# Supplementary Note: Sequence Variants of a Minibinder Against an IS116/IS110/IS902 Transposase Domain

The target is the transposase IS116/IS110/IS902 C-terminal domain-containing protein from Cyanophyceae.

Target sequence: MQQQEQNRLATADPILVEAINAHIDFLKDQIEMTKKLIRQHFDQHPHLKSQRDLLTSIPGIAELTATVLLAEIRDISAFDTADQLAAFAGLTPREFSSGSSIHGKPRLSKMGNSRLRKALFMPAIVARRYNSPIASFCARLTAKGKSKMSVIGAVMHKLLRQVFGVLKSQRSFDPNFVQIPS

Starting binder: DLRKLFNVLQKLEKRFKKIVKKSDDEDAKLAFDELEDYIKKVANKKEITEDDLIQIAIKFAALYELLNSQ

Predicted structure:
């Protein structure tokens, strides 16, 4: 039964392609229903709309991701710099071969907020495609020969800096704002 | 019931696996591997939490966006 289904997918037959597209639309509906049920079941923040809108203005960050980020960050005023927030999330590029600074660091990065870090992995993959400052950053790292996983780790860090920026400024993400060095 | 919702997500993951095997999208494959690994970890837990389900939903949403943008 699985082999027959795999064979149908591999042929790229027009009828099979139409069936796959209908299946994808069904999957979209199931994902949206699941997101709604999770939100209804676990709503701890009855009024977060404006803060979620700020975060979702960042290409790559969806509404549910924004909800998790807000829950884990709690109060952005606790962080004076984006580097402090990144340290809280345990986000340090492993490919920077400063050696002792990475391996000699206290256990803080391993004991950082893993929920925050885990919430950024998938958005980082998406942001490489849709977040123009991040796409440009990725192109430069790829040109230097960085591995795919190394690039994704760096993107997670860059994306969290964008999160810090919109929460501190209380302004929606503006890709042209990157032209003004901070 | 968190277990029932998790069972729905497991079935959904199997359907995405078939689609990802067809795809040449390296990002979608990476995202799916992360999703699959996370679901396996949750399946081995004695108690499924709200955080587990939220993380799975985030991963599904990202995977769908990658596959749908082709």
């Amino acid at each position: 039964m699985q082999q027959q289904e795999q064979n149908r997918l591999a042929t790229a037959d027009p009828i099979l392609v139409e069936a796959i597209n209908a299946h994808i639309d069904f999957l979209k509906d199931q994902i949206e229903m699941t997101k709604k049920l999770i939100r209804q079941h676990f709503d701890q923040h009855p009024h977060l709309k404006s803060q979620r809108d700020l975060l979702t203005s960042i290409p790559g960050i969806a509404e549910l991701t924004a909800t998790v980020l807000l829950a884990e960050i709690r109060d952005i005023s606790a962080f004076d710099t984006a580097d402090q927030l990144a340290a809280f999330a345990g986000l340090t590029p492993r490919e920077f071969s400063s050696g002792s600074s990475i391996h000699g660091k206290p256990r803080l990065s391993k004991m950082g907020n893993s929920r925050l870090r885990k919430a950024l992995f998938m958005p980082a993959i998406v942001a490489r495609r849709y977040n123009s400052p991040i796409a440009s950053f990725c192109a430069r790292l790829t040109a230097k020969g960085k591995s795919k996983m190394s690039v994704i780790g760096a993107v997670m860090h860059k994306l969290l800096r964008q999160v810090f920026g919109v929460l501190k400024s209380q302004r929606s993400f503006d890709p042209n704002f990157v032209q003004i060095p901070s | 019931d968190l277990r029932k919702l998790f069972n729905v997500l497991q079935k959904l993951e199997k359907r995405f696996k078939k689609i990802v095997k067809k795809s040449d999208d390296e990002d979608a494959k990476l995202a799916f591997d992360e999703l699959e690994d996370y679901i396996k970890k949750v399946a081995n837990k004695k108690e499924i939490t709200e955080d587990d389900l939220i993380q799975i939903a985030i991963k599904f949403a990202a995977l769908y966006e990658l596959l749908n943008s082709q």

Every structure and every outcome described here is computed, not measured.

## Lys18Phe/Asp27Gln

If the binder undergoes Lys18Phe/Asp27Gln, its complex with the target is predicted to form less readily. The starting design remains the incumbent. Lys18, on helix 1, has no steady target contact. Asp27, on helix 2, packs against target Ile125 and forms salt bridges with target Arg128 and Arg129. The variant's own pose is too uncertain to read new contacts from. A likely factor is charge: Gln27 is neutral and cannot keep those salt bridges.

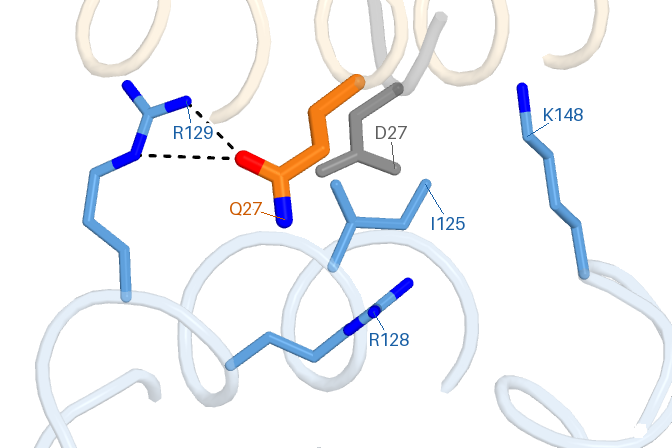
Close-up of Asp27Gln near target Ile125, Arg128, Arg129 and Lys148, with the old side chain in gray, the new one in orange and the target's residues in blue. Throughout, dashed lines are the polar contacts of just the one model drawn; the description keeps to bonds found in a majority of the models.

## Lys18Leu/Leu30Ala/Ala62Val

For Lys18Leu/Leu30Ala/Ala62Val, binding is predicted to deteriorate versus the incumbent, which stays in place. In the incumbent, Leu30 on helix 2 packs against target Ile125, Lys148 and Ile152, while Ala62 on helix 3 packs against target Met122. Lys18 again has no steady partner. The model does not settle on a reliable placement for the variant. Leu30Ala probably costs nonpolar contact, since alanine is much smaller, but the three mutations are not separated.

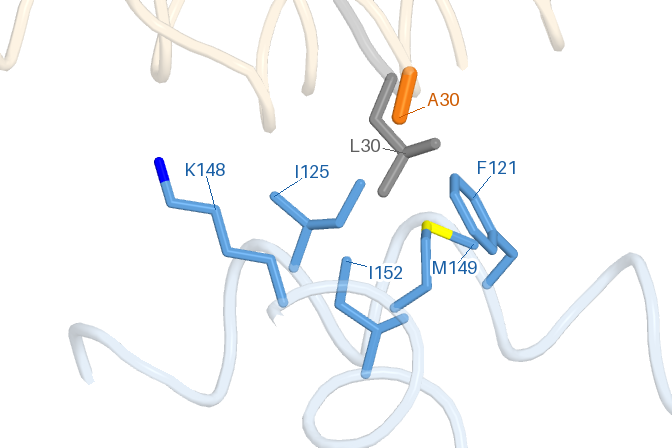
Close-up of Leu30Ala near target Phe121, Ile125, Lys148, Met149 and Ile152.

## Leu9Asn/Leu66Glu

Predicted affinity for the Leu9Asn/Leu66Glu variant goes down, and the incumbent is kept. Leu9, on helix 1, makes no steady target contact. Leu66, on helix 3, packs against target Ile125, Val126 and Arg129, and its backbone hydrogen-bonds to Arg129. With the variant's pose unclear, the fate of these contacts is unknown. One plausible reason for the loss is that Glu66 puts a charge where a nonpolar side chain had packed beside Ile125 and Val126.

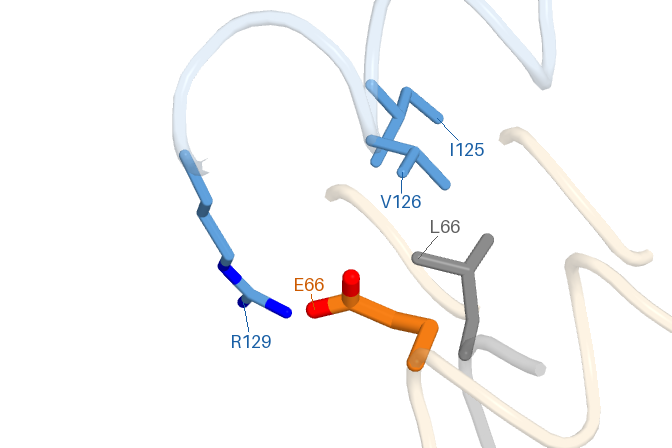
Close-up of Leu66Glu near target Ile125, Val126 and Arg129.

## Asp25Ala/Ala62Leu

If the binder undergoes Asp25Ala/Ala62Leu, its complex with the target is expected to form less readily, so the incumbent stands. Asp25 lies in the loop before helix 2 and forms a salt bridge with target Arg129. Ala62 packs against target Met122. No dependable pose emerges for the variant. Alanine has no charge with which to hold Arg129, which may explain part of the decline; the larger Leu62 could also contribute.

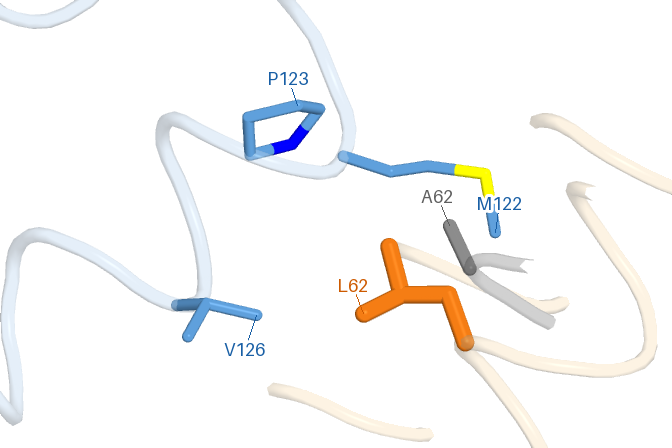
Close-up of Ala62Leu near target Met122, Pro123 and Val126.

## Glu26Arg/Glu50Asn/Glu65Pro

With Glu26Arg/Glu50Asn/Glu65Pro, modelled binding deteriorates versus the incumbent, which is retained. Glu26, at the start of helix 2, forms a salt bridge with target Lys148. Glu65, on helix 3, packs against target Val126 and Tyr130, whereas Glu50 has no steady contact. The variant's position on the target cannot be trusted in detail. Proline commonly disrupts helices, so Glu65Pro may disturb helix 3, though Glu26Arg also reverses a useful charge.

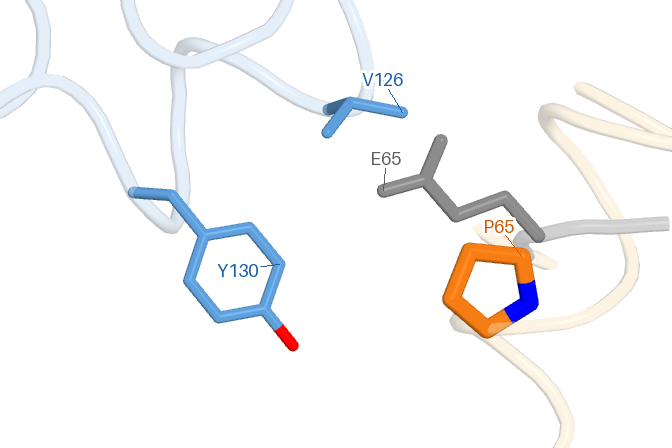
Close-up of Glu65Pro near target Val126 and Tyr130.

## Leu53Val/Leu66Asp

Predicted affinity for the Leu53Val/Leu66Asp variant goes down, and the incumbent does not change. Leu53, on helix 3, has no steady target contact. Leu66 supplies the packing against target Ile125, Val126 and Arg129 described above. The new arrangement is again poorly defined. As with glutamate at this position, aspartate brings a charge to a partly nonpolar site, a probable handicap, although Leu53Val accompanies it.

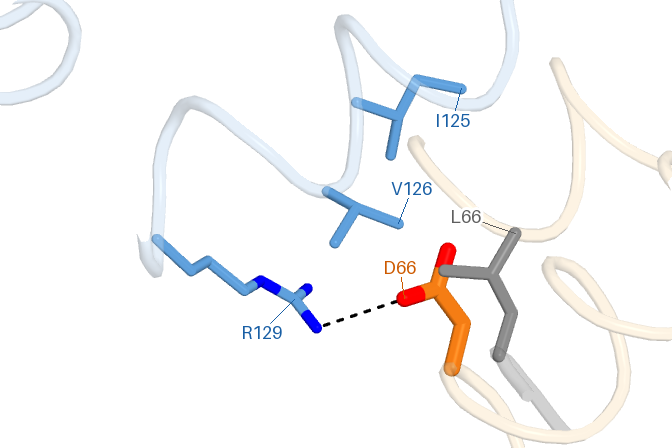
Close-up of Leu66Asp near target Ile125, Val126 and Arg129.

## Ala62Leu/Tyr64His

If the binder undergoes Ala62Leu/Tyr64His, its complex with the target is predicted to form less readily. The incumbent carries on. Tyr64, on helix 3, packs against target Ile24, Lys28 and Ile31; Ala62 sits against target Met122. The variant yields no pose firm enough to show what replaces these contacts. Histidine is smaller and more polar than tyrosine, so weaker packing beside the two isoleucines is a reasonable suspicion, but Leu62 may matter as much.

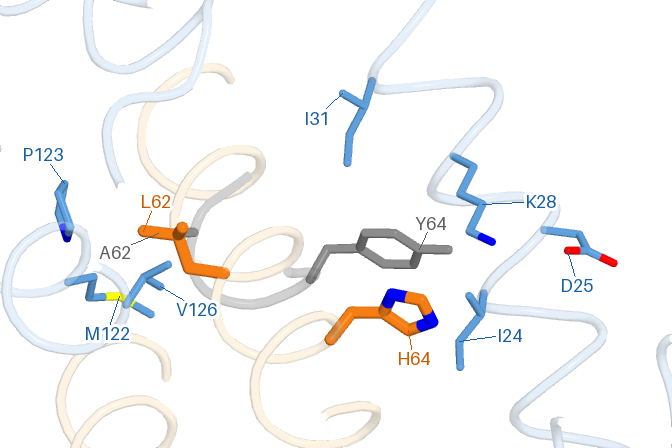
Close-up of Tyr64His and Ala62Leu near target Ile24, Asp25, Lys28, Ile31, Met122, Pro123 and Val126.

## Glu34Asp/Tyr64Ala

For Glu34Asp/Tyr64Ala, binding is predicted to hold roughly steady versus the incumbent, and the incumbent is kept. On helix 2, Asp34 packs against target Phe121 and Met122 just as Glu34 does. Ala64 loses tyrosine's contacts with target Ile24, Lys28 and Ile31. Elsewhere, binder Ile19 gains packing on target His23, Glu50 on His41 and Leu53 on Ile38, while Arg15 gives up His23. These gains may offset the smaller side chain at position 64.

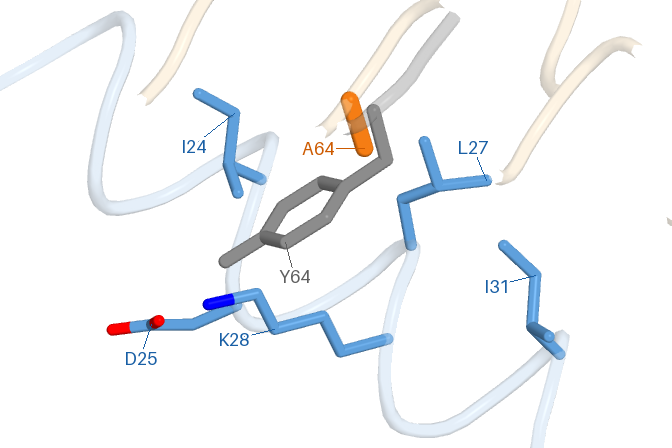
Close-up of Tyr64Ala near target Ile24, Asp25, Leu27, Lys28 and Ile31.

## Gln55Phe/Asn68Lys

Predicted affinity for the Gln55Phe/Asn68Lys variant goes up by a large margin, and this variant becomes the incumbent. On helix 3, Gln55 only grazes target Val68, Arg115, Lys118 and Ala119; Phe55 packs firmly against all four. Residue 68 has no steady target contact as either asparagine or lysine, and Ser69 loses its packing on target Tyr130. The larger, nonpolar surface of phenylalanine is the likeliest source of the gain.

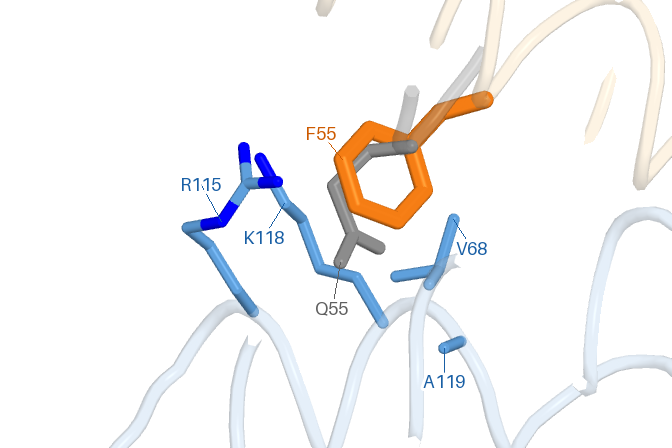
Close-up of Gln55Phe near target Val68, Arg115, Lys118 and Ala119.

## Leu12Phe/Ala57His

If the binder undergoes Leu12Phe/Ala57His, its complex with the target is expected to form about as readily. The incumbent is unchanged. On helix 1, Leu12 packs against target His23 and Leu27, and Phe12 adds Phe26. On helix 3, Ala57 merely brushes target Leu64; His57 packs against Gln30, Ile31 and Thr34, with hydrogen bonds to Thr34 and the backbone of Gln30. Ile54 loses target Leu64. The added contacts do not explain the lack of a gain.

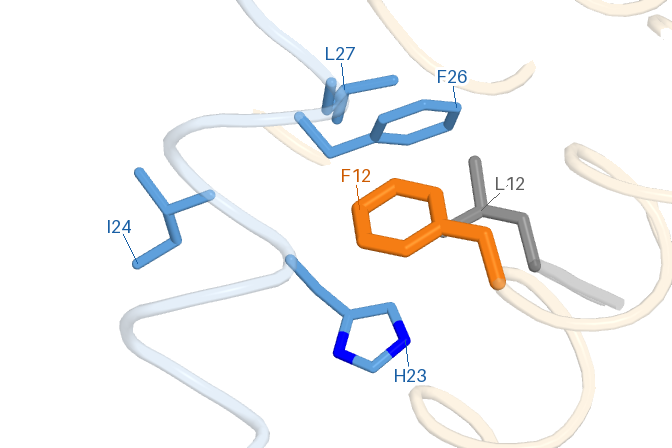
Close-up of Leu12Phe near target His23, Ile24, Phe26 and Leu27.

## Phe55Gln/Ala61Met

With Phe55Gln/Ala61Met, computed binding deteriorates sharply versus the incumbent, which is kept. Returning residue 55 to glutamine reduces firm packing on target Val68, Arg115, Lys118 and Ala119 to slight contact. Nearby on helix 3, Met61 packs against target Ile31, which Ala61 hardly reaches. That extra contact does not rescue the variant. The loss of aromatic, nonpolar surface at position 55 is the probable reason, though Met61 could add a penalty of its own.

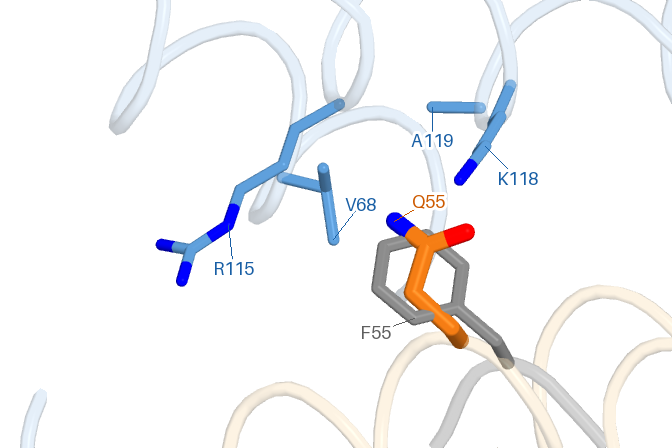
Close-up of Phe55Gln near target Val68, Arg115, Lys118 and Ala119.

## Val8Lys/Phe16Leu

Predicted affinity for the Val8Lys/Phe16Leu variant goes up, and the variant replaces the incumbent. Both positions are on helix 1. Val8 packs against target Phe26, whereas Lys8 has only light contact with target Gln30 and Met33. Phe16 has no steady target contact; Leu16 lightly touches Leu27. Asp27 also loses its salt bridge with target Lys148. On balance these contacts do not account for the improvement, and the two mutations are not tested apart.

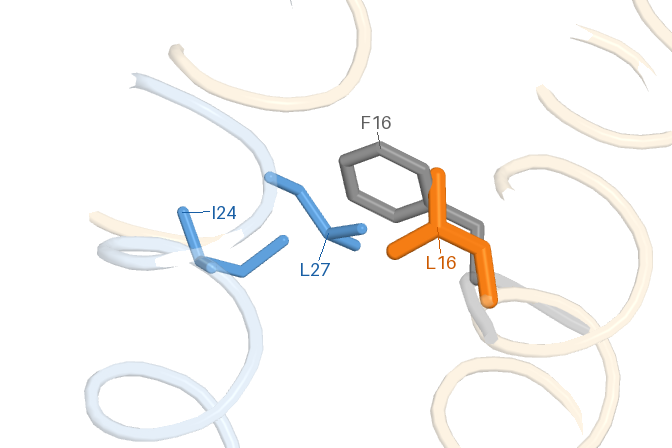
Close-up of Phe16Leu near target Ile24 and Leu27, with the old binder laid onto the new pose.

## Glu26Arg/Asp51Asn

If the binder undergoes Glu26Arg/Asp51Asn, its complex with the target is predicted to form far less readily, and the incumbent survives. Glu26 lies close to target Lys148; Arg26 instead places positive charge near target Arg128 and Lys148. On helix 3, Asp51 forms a salt bridge with target Arg115, which Asn51 replaces with a hydrogen bond. Ser69 also loses its hydrogen bond to target Tyr130. Repulsion between like charges, together with the lost salt bridge, plausibly drives the decline.

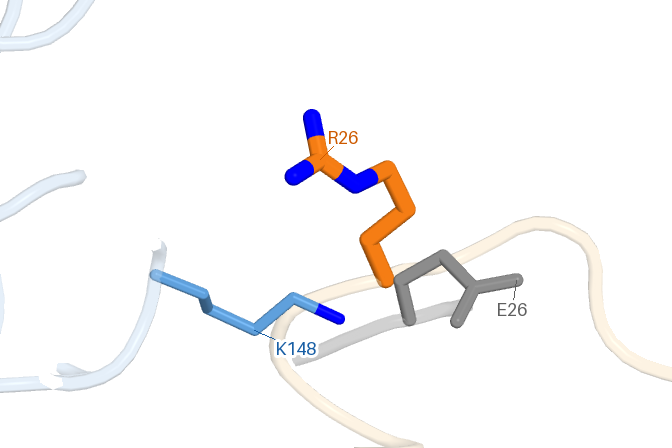
Close-up of Glu26Arg near target Lys148.

## Leu12Phe/Ala31Val/Lys68Phe

For Leu12Phe/Ala31Val/Lys68Phe, binding is predicted to deteriorate versus the incumbent, which is retained. Phe12 keeps target Leu27 and adds His23. Val31, on helix 2, keeps Met122 and adds Ile125. Phe68, near the end of helix 3, packs against Ile20 and Ile24, where Lys68 had no steady contact. Meanwhile Leu30 loses target Lys148 and Ile152, and Ile58 trades Thr65 for Met122. The bulkier Val31 may displace its neighbour Leu30, but the trio is not separated.

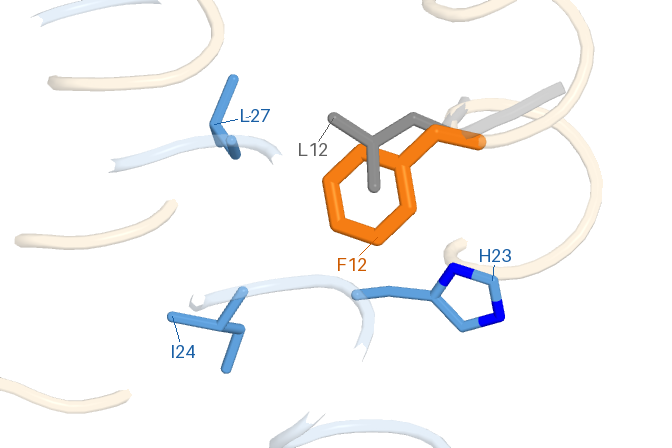
Close-up of Leu12Phe near target His23, Ile24 and Leu27, with the old binder laid onto the new pose.

## Asp27Thr/Ala31Val

Predicted affinity for the Asp27Thr/Ala31Val variant goes down, leaving the incumbent in place. Asp27 packs against target Ile125 and bridges to Arg128 and Arg129; Thr27 makes only faint contact with Ile125 and Arg129. Val31 again adds Ile125 to Met122, and Leu30 again loses Lys148 and Ile152. Phe55 also releases target Val68, while Tyr38 gains a hydrogen bond to Lys118. The missing negative charge at position 27 is a likely contributor.

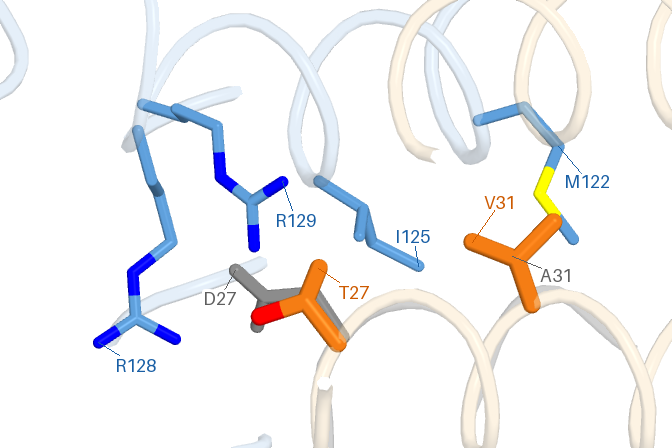
Close-up of Asp27Thr and Ala31Val near target Met122, Ile125, Arg128 and Arg129.

## Glu34Asn/Ala57Leu

If the binder undergoes Glu34Asn/Ala57Leu, its complex with the target is expected to form more readily, and the variant becomes the incumbent. Asn34 maintains the packing of Glu34 on target Phe121 and Met122. Ala57 packs against target Thr34 alone, while Leu57 also reaches Ile38 and Leu64. Glu50 gains His41 and Ile54 gains Phe42, although Leu30 loses Ile152. Leucine's larger nonpolar side chain probably helps, but any share due to Asn34 is unknown.

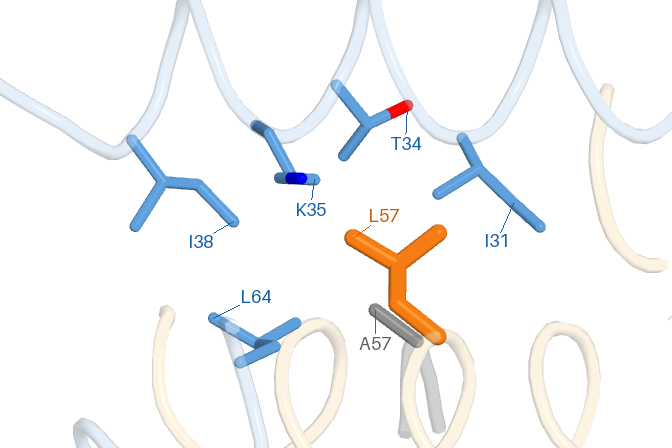
Close-up of Ala57Leu near target Ile31, Thr34, Lys35, Ile38 and Leu64.

## Leu9Phe/Leu12Ser/Ala61Thr

With Leu9Phe/Leu12Ser/Ala61Thr, modelled binding improves over the incumbent, and the variant is carried forward. On helix 1, Leu9 has no steady target contact, but Phe9 packs against Gln30, Ile31 and Thr34. Ser12 exchanges packing on Phe26, Leu27 and Gln30 for a hydrogen bond to Gln30. Thr61 still makes only light contact. Lys8 gains a backbone hydrogen bond to Gln30 and Leu30 regains Ile152, while Phe55 loses Val68, Tyr64 loses Leu27 and Leu66 loses Ile125. The new aromatic surface at position 9 may outweigh these losses.

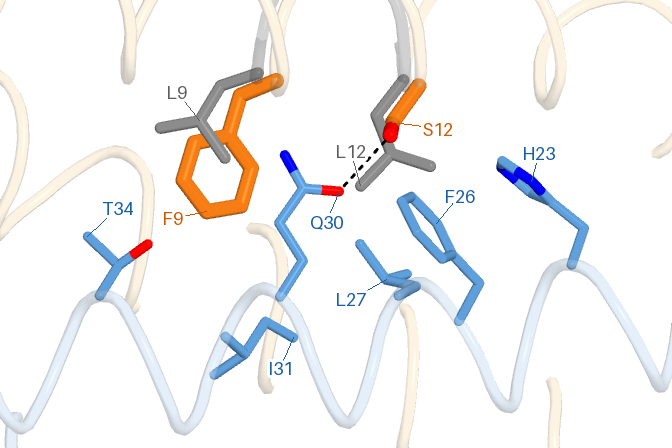
Close-up of Leu12Ser and Leu9Phe near target His23, Phe26, Leu27, Gln30, Ile31 and Thr34.

## The Final Design

This last variant is the overall best, with predicted binding far better than that of the starting design.

Final binder: DLRKLFNKFQKSEKRLKKIVKKSDDEDAKLAFDNLEDYIKKVANKKEITEDDLIFILIKFTALYELLKSQ

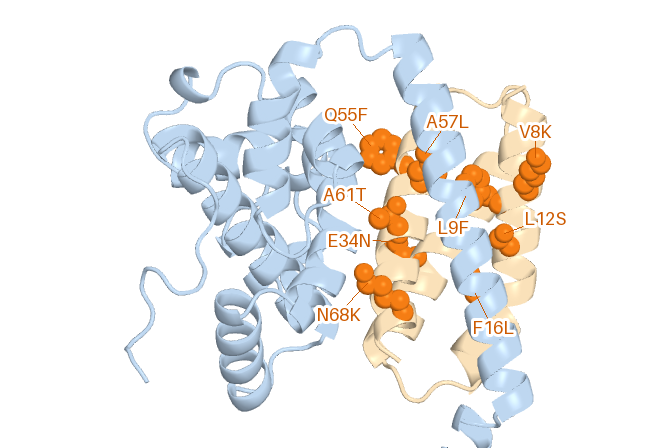
The whole final complex, with the target in pale blue, the binder in pale orange and the side chains that differ from the start as orange spheres.

## What This Target Wants from a Binder

The clearest preference is at position 55. The predictions favor phenylalanine there, packed near target Arg115, Lys118 and Ala119; gaining it accompanies a large improvement and removing it a large loss, each time with a second mutation present.

Around that site, the predictions favor acidic side chains facing the target's basic residues: Asp25 and Asp27 toward Arg128 and Arg129, Glu26 near Lys148, and Asp51 toward Arg115. Variants that neutralize or reverse these charges all fare worse, though never as single mutations.

Nonpolar side chains suit Leu30 and Leu66, and acidic replacements at 66 are best avoided. Leu57 and Phe9 appear useful along target helix residues Ile31 and Thr34, with Ser12 tolerated beside Phe9. Small alanines at 31 and 62 look preferable to valine at 31 and to valine or leucine at 62, although other mutations accompany every test.

Position 34 seems tolerant, accepting glutamate, aspartate or asparagine. Position 64 is ambiguous: alanine holds steady in one variant, while histidine appears in a weaker one. Finally, extra contacts alone are a poor guide, since several variants gain them without any predicted benefit.